Researcher: The target is a bacterial GLPGLI family protein, possibly a single domain of it: MSRKKTFDDGSYVEWVDRETLKYTSGDFSVLVWVDFEPGLFSGGRIIKASSIKNWDAKPAGSPATIDEDIKQDIINKIQQYYKSFKKKYRVEKSSD

The starting binder is a nanobody, numbered sequentially along its chain: QVQLVESGGGLVQPGGSLRLSCAASRSLSDFTFAGWYRQAPGKERESVASHGIGLPDRYADSVKGRFTISRDNAKNTVYLQMNSLKPEDTAVYYCTTFDPVADEDSWGQGTQVTVSS

Predicted structure:
Amino acid sequence: MSRKKTFDDGSYVEWVDRETLKYTSGDFSVLVWVDFEPGLFSGGRIIKASSIKNWDAKPAGSPATIDEDIKQDIINKIQQYYKSFKKKYRVEKSSD
Amino acid sequence: QVQLVESGGGLVQPGGSLRLSCAASRSLSDFTFAGWYRQAPGKERESVASHGIGLPDRYADSVKGRFTISRDNAKNTVYLQMNSLKPEDTAVYYCTTFDPVADEDSWGQGTQVTVSS
Repeated sequence: MSRKKTFDDGSYVEWVDRETLKYTSGDFSVLVWVDFEPGLFSGGRIIKASSIKNWDAKPAGSPATIDEDIKQDIINKIQQYYKSFKKKYRVEKSSD
Repeated sequence: QVQLVESGGGLVQPGGSLRLSCAASRSLSDFTFAGWYRQAPGKERESVASHGIGLPDRYADSVKGRFTISRDNAKNTVYLQMNSLKPEDTAVYYCTTFDPVADEDSWGQGTQVTVSS
């Protein structure tokens, strides 16, 4: 079982493999790709914003597309997680 | 910090098999993720296999069905079974671990795998 980071609104992130965070809010969840910085062995992570497009789990009948405001909120929460550990990261935005 | 030592690399003919081992210097927690990366000459490192929790193990498309990651907690050892080896699998293979509680990544120094007739 993976460690969680729970946010004030009850949503949380947890690692599910070496490159994947799972964001959960109620019955919604999405897998967020968090890759290693190329060419470095010592760390640094890249939050792949392009992986935050559609819910991987959702209630029946709910829209699959993640609104841009919700996407930005998820990114902000993951950044908050990394800031609390004082770890290197950057966000790689998706191309259109 | 965990120290990782890979072994089991070598020269093998196409179609052959190798089993890589990665010995950890201390017990790995149940929450520690293990994985294998490789780096071929002139290329960036690429993920080969990742042990998942709550999800199936992940593999690069180029190795699916041929490679299997496994873990023996009693021996503090992570394995990569490599079958049906191809010349394209030639690379230095690195064992990696990630402890999400400590937020620590560890890397081995690598073991060379060469697939050539």

Where does it sit?

Modeller: All structures and binding outcomes here come from computation, not measurement. The binder covers the target's W15 to E19 stretch, which mixes hydrophobic and charged side chains. Its framework reaches target F36, L40 and F41, while its CDR3 loop also meets target R45 and K87.

Researcher: What does the mutation D103F in CDR3 do?

Modeller: Computed binding goes up sharply. The aspartate rests only against target K87. Phenylalanine keeps that contact, adds a backbone hydrogen bond to it, and nestles among target W15, Y81, Y82 and F85, while binder E104 gains a salt bridge to K87. Covering this aromatic cluster with a nonpolar group probably drives the gain. This becomes the current lead.

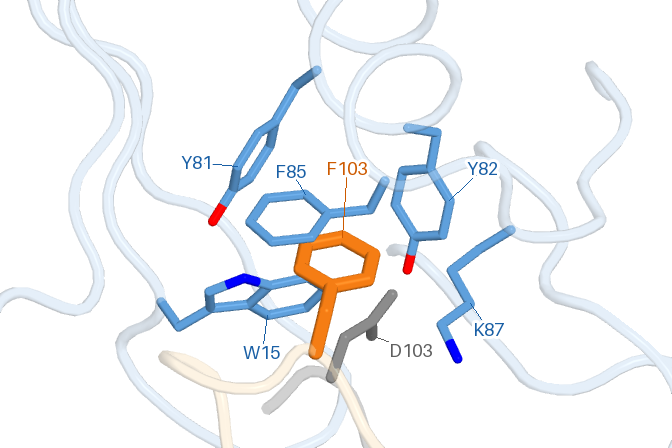
D103F beside target W15, Y81, Y82, F85 and K87, with the old side chain gray, the new one orange and target residues blue. The close-ups each come from a single predicted structure, whose polar contacts are dashed; some don't hold up in repeat predictions, and the text doesn't count them.

Researcher: And F103E at the same position?

Modeller: It sends computed binding far down. Phenylalanine's contacts with the cluster give way to a complex that cannot be placed reliably. A carboxylate likely suits those rings poorly, even with target K87 nearby.

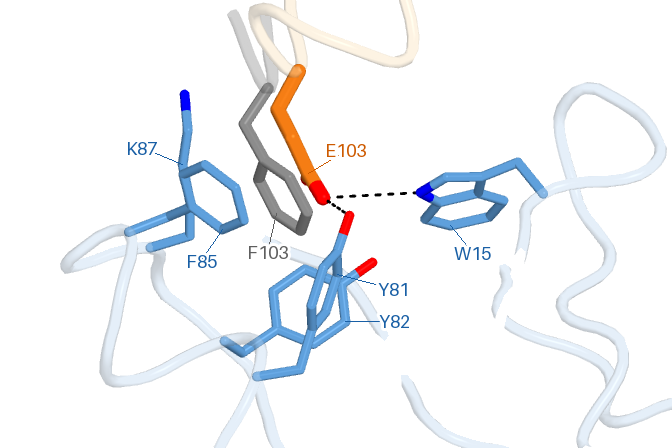
F103E with target W15, Y81, Y82, F85 and K87.

Researcher: What about F103Y?

Modeller: Computed binding goes down steeply here too, with no dependable pose to compare against phenylalanine's. Tyrosine adds only a hydroxyl, so the cluster may lack room or a hydrogen-bond partner for it. F103 stays.

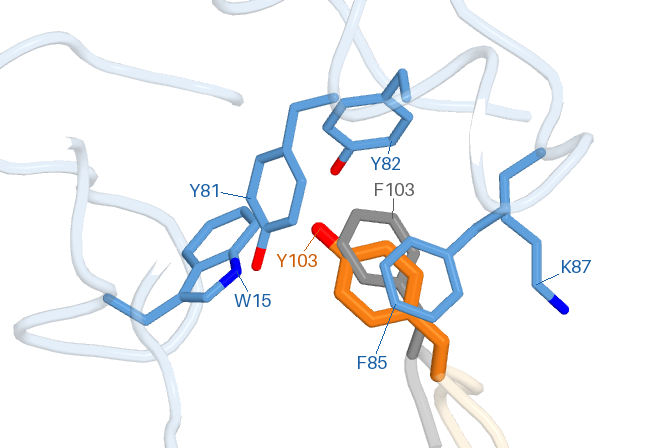
F103Y laid onto the earlier design's pose, with target W15, Y81, Y82, F85 and K87.

Researcher: How does F98Q, also in CDR3, fare?

Modeller: Computed binding drops a long way. Binder F98 lies against target W15 and R18, whereas the glutamine variant has no trustworthy placement. A flexible amide presumably cannot replace a flat ring against tryptophan and arginine.

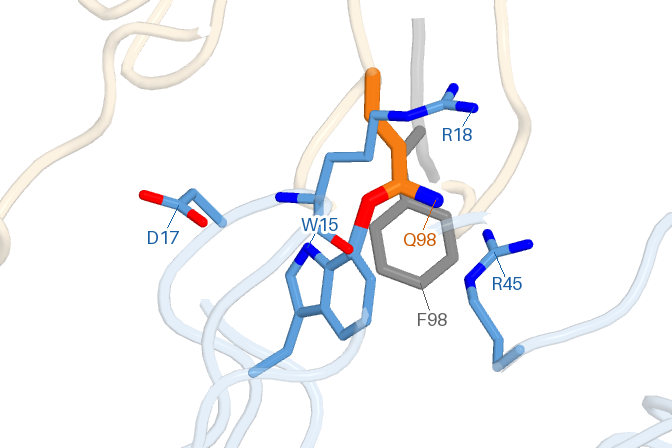
F98Q with target W15, D17, R18 and R45.

Researcher: What happens with L55G in CDR2?

Modeller: Down goes computed binding, by a wide margin. In the current lead, L55 touches target R3; with glycine, the docking is uncertain. Losing the side chain or loosening the loop could each be responsible.

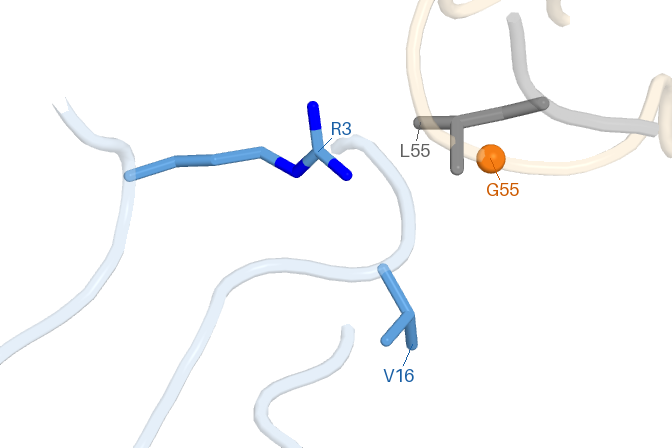
L55G overlaid on the earlier design's pose, with target R3 and V16.

Researcher: And the trial of T96E in CDR3?

Modeller: Computed binding goes up. Threonine's hydrogen bond to target R18 becomes a salt bridge, and the longer glutamate also leans on target F36. Elsewhere, binder D30 and F31 gain backbone hydrogen bonds to target R3, though binder R58 loses its salt bridge to target E19. Charge pairing with R18 plausibly helps, and E96 joins F103 in the current lead.

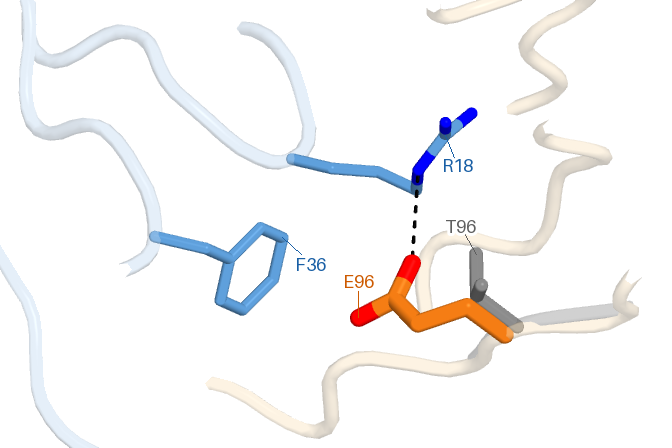
T96E with target R18 and F36.

Researcher: What does G35Q in CDR1 give?

Modeller: It lowers computed binding. Glycine only grazes target R18, while glutamine presses against it and hydrogen-bonds to its backbone. However, binder Y37 loses its packing against target R18 and F36, and binder R45 ends up near the like charge of R18. That disturbance may outweigh the new contacts, and G35 stays.

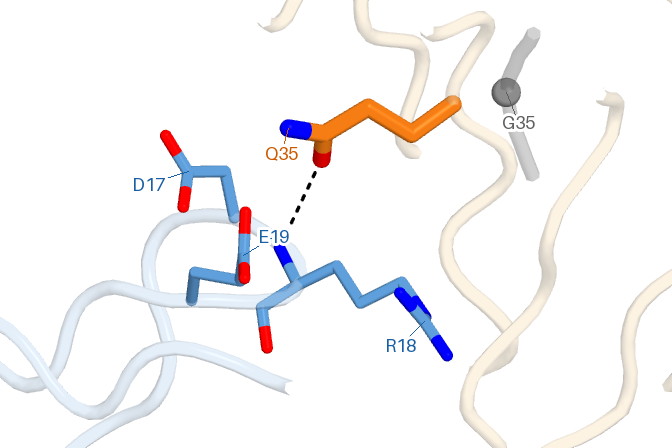
G35Q with target D17, R18 and E19.

Researcher: How about D105E in CDR3?

Modeller: Computed binding holds about level. Either acid lies against target F36 and forms a salt bridge with target R45, so the extra length appears to matter little. The current lead keeps D105.

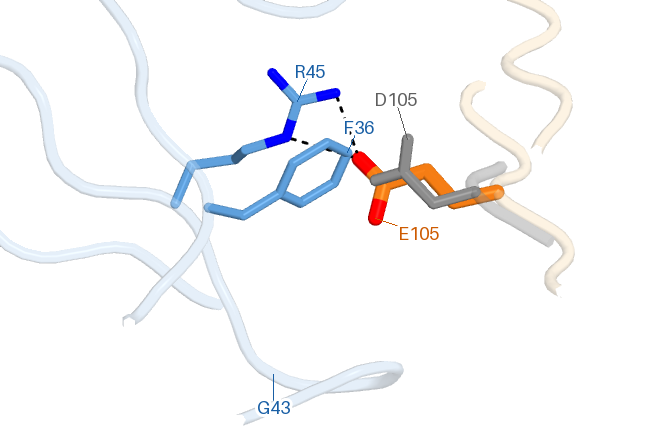
D105E with target F36, G43 and R45.

Researcher: And F33I in CDR1?

Modeller: There is little change in computed binding. Phenylalanine spans target R3 and W15 through R18, and isoleucine retains all of these except V16. A branched nonpolar side chain seems able to stand in for the ring, but F33 is retained.

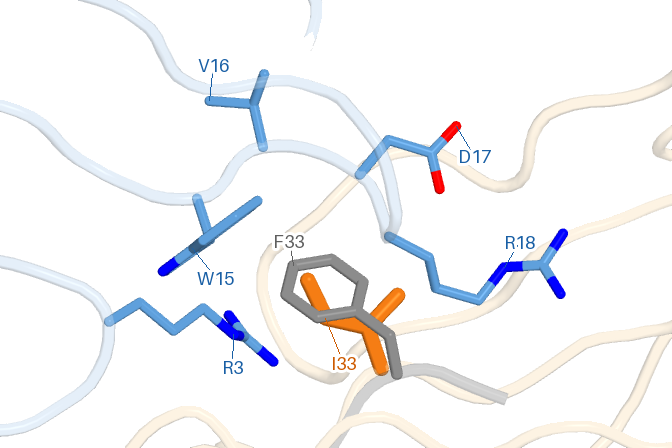
F33I with target R3, W15, V16, D17 and R18.

Researcher: What comes of S50R in CDR2?

Modeller: Computed binding goes down heavily. Serine hydrogen-bonds to target D17 and R18. Arginine instead lies along target R18 and E19, forming a salt bridge with the latter, while binder D30 and F31 lose their backbone bonds to target R3. Its bulk may shift the binder at a cost the bridge cannot repay, and S50 stays.

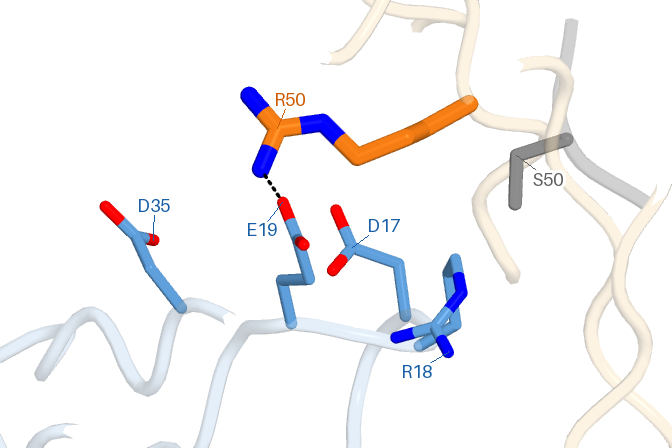
S50R with target D17, R18, E19 and D35.

Researcher: Back in CDR1, what does F33Y do?

Modeller: The mutation takes computed binding far down. Phenylalanine's broad contact with the target strand is replaced by no reliable pose at all. Since isoleucine is tolerated, the likely trouble is the hydroxyl's polarity or added reach.

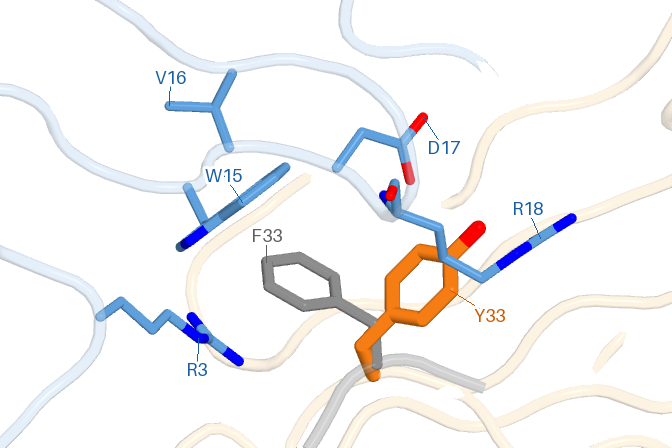
F33Y laid onto the earlier design's pose, with target R3, W15, V16, D17 and R18.

Researcher: And F103L in CDR3?

Modeller: With leucine, computed binding goes up. It keeps phenylalanine's contacts with target W15, Y81, Y82 and F85 and gives up the one with K87. The position apparently needs a nonpolar group that need not be aromatic. Leucine may fit more comfortably, though the contacts alone don't explain the gain. The current lead now carries E96 and L103.

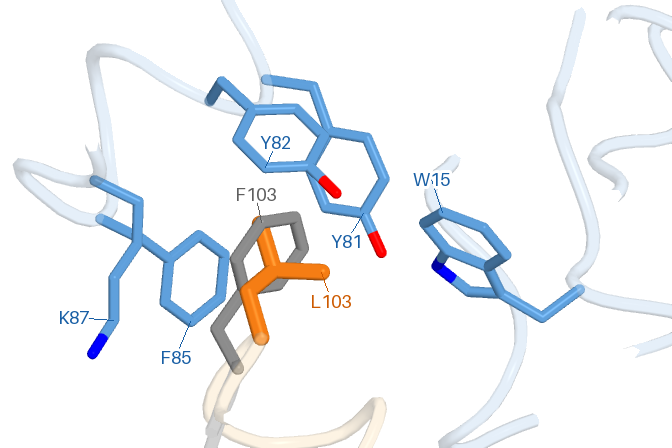
F103L with target W15, Y81, Y82, F85 and K87.

Researcher: What about G52T in CDR2?

Modeller: Computed binding goes down. Glycine just brushes target R3, and threonine makes only glancing contact with R3 and D17. Meanwhile binder D30 and F31 lose their backbone bonds to R3, and F31 leaves target S2, suggesting that the added side chain unsettles the target's N-terminal segment.

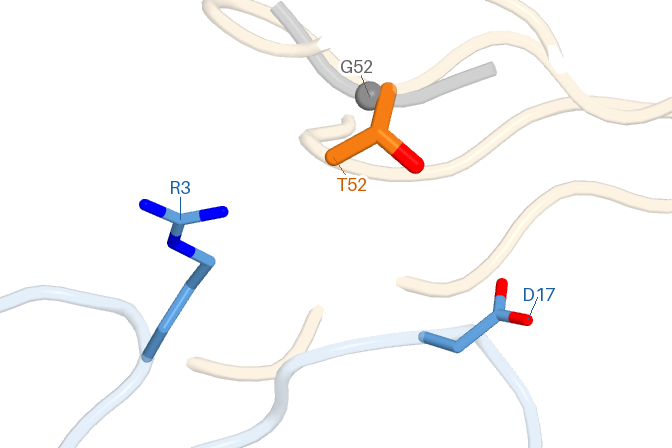
G52T with target R3 and D17.

Researcher: And G52S?

Modeller: This one brings computed binding down sharply. Serine trades glycine's faint contact with target R3 for an equally faint one with D17, and the same CDR1 contacts vanish. The contacts don't show why it fares worse than the larger threonine. G52 stays.

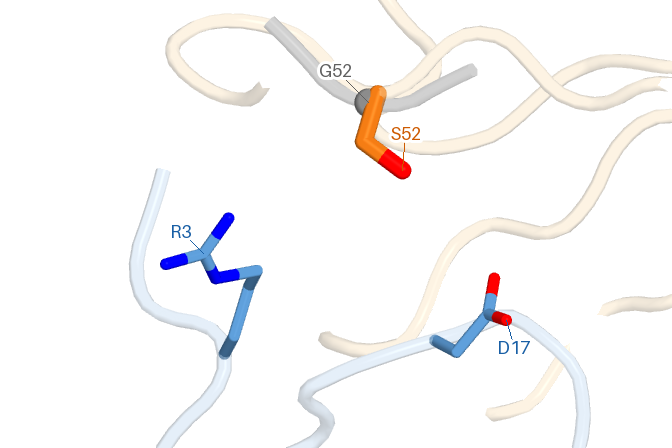
G52S with target R3 and D17.

Researcher: How does S50R fare now that the current lead has L103?

Modeller: Again computed binding falls a long way. Serine's hydrogen bonds to target D17 and R18 give way to a salt bridge with E19. Binder Y37 stops packing against E19, and binder D30 loses its backbone bond to target R3, consistent with arginine crowding this spot.

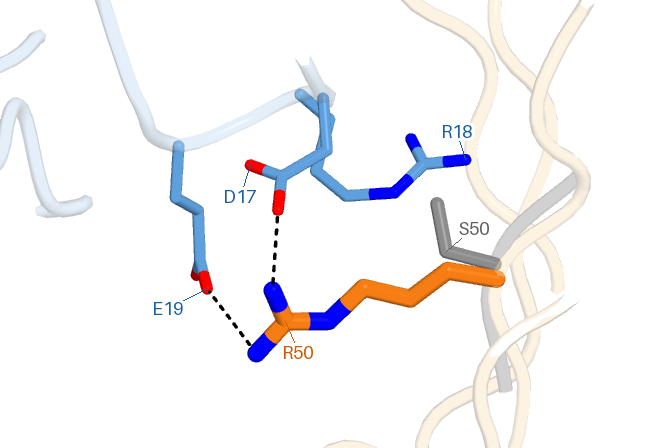
S50R with target D17, R18 and E19.

Researcher: What does F98I in CDR3 do?

Modeller: Computed binding goes down greatly. F98 rests on target W15 in the current lead, and the isoleucine variant cannot be placed with confidence. Taken with the glutamine trial, this suggests that the ring's shape matters and hydrophobicity alone is insufficient.

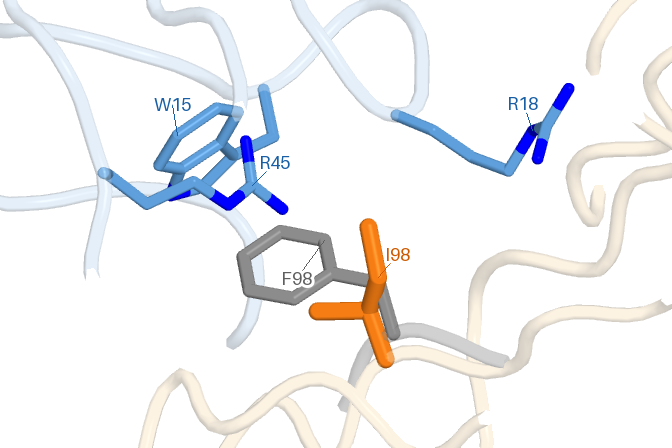
F98I overlaid on the earlier design's pose, with target W15, R18 and R45.

Researcher: Which design comes out best overall?

Modeller: The starting nanobody with T96E and D103L. Its computed binding is far above the start's, and its interface is confidently predicted: QVQLVESGGGLVQPGGSLRLSCAASRSLSDFTFAGWYRQAPGKERESVASHGIGLPDRYADSVKGRFTISRDNAKNTVYLQMNSLKPEDTAVYYCETFDPVALEDSWGQGTQVTVSS

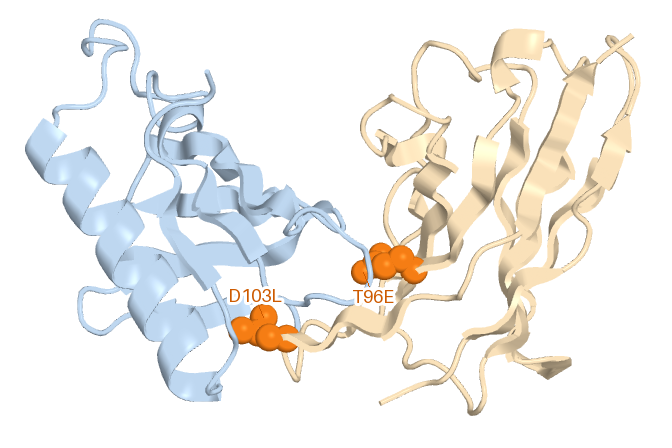
The whole final complex, with the target pale blue, the binder pale orange and side chains that differ from the start as orange spheres.

Researcher: So what does this target want from a binder?

Modeller: The predictions favor nonpolar side chains around target W15. At binder position 103, facing the aromatic cluster, leucine does best, followed by phenylalanine. Position 98 favors phenylalanine, and 33 accepts phenylalanine or isoleucine. They also favor acids opposite the target's arginines: glutamate at 96 for R18, and either acid at 105 for R45. Elsewhere in the binder, they favor keeping L55 and the small residues G35, S50 and G52.

They disfavor acids at 103, tyrosine at 33 or 103, glutamine or isoleucine at 98, and glycine at 55. They also disfavor the larger side chains tried at 35, 50 and 52, where new contacts come with the loss of existing ones, such as the CDR1 backbone's hold on target R3.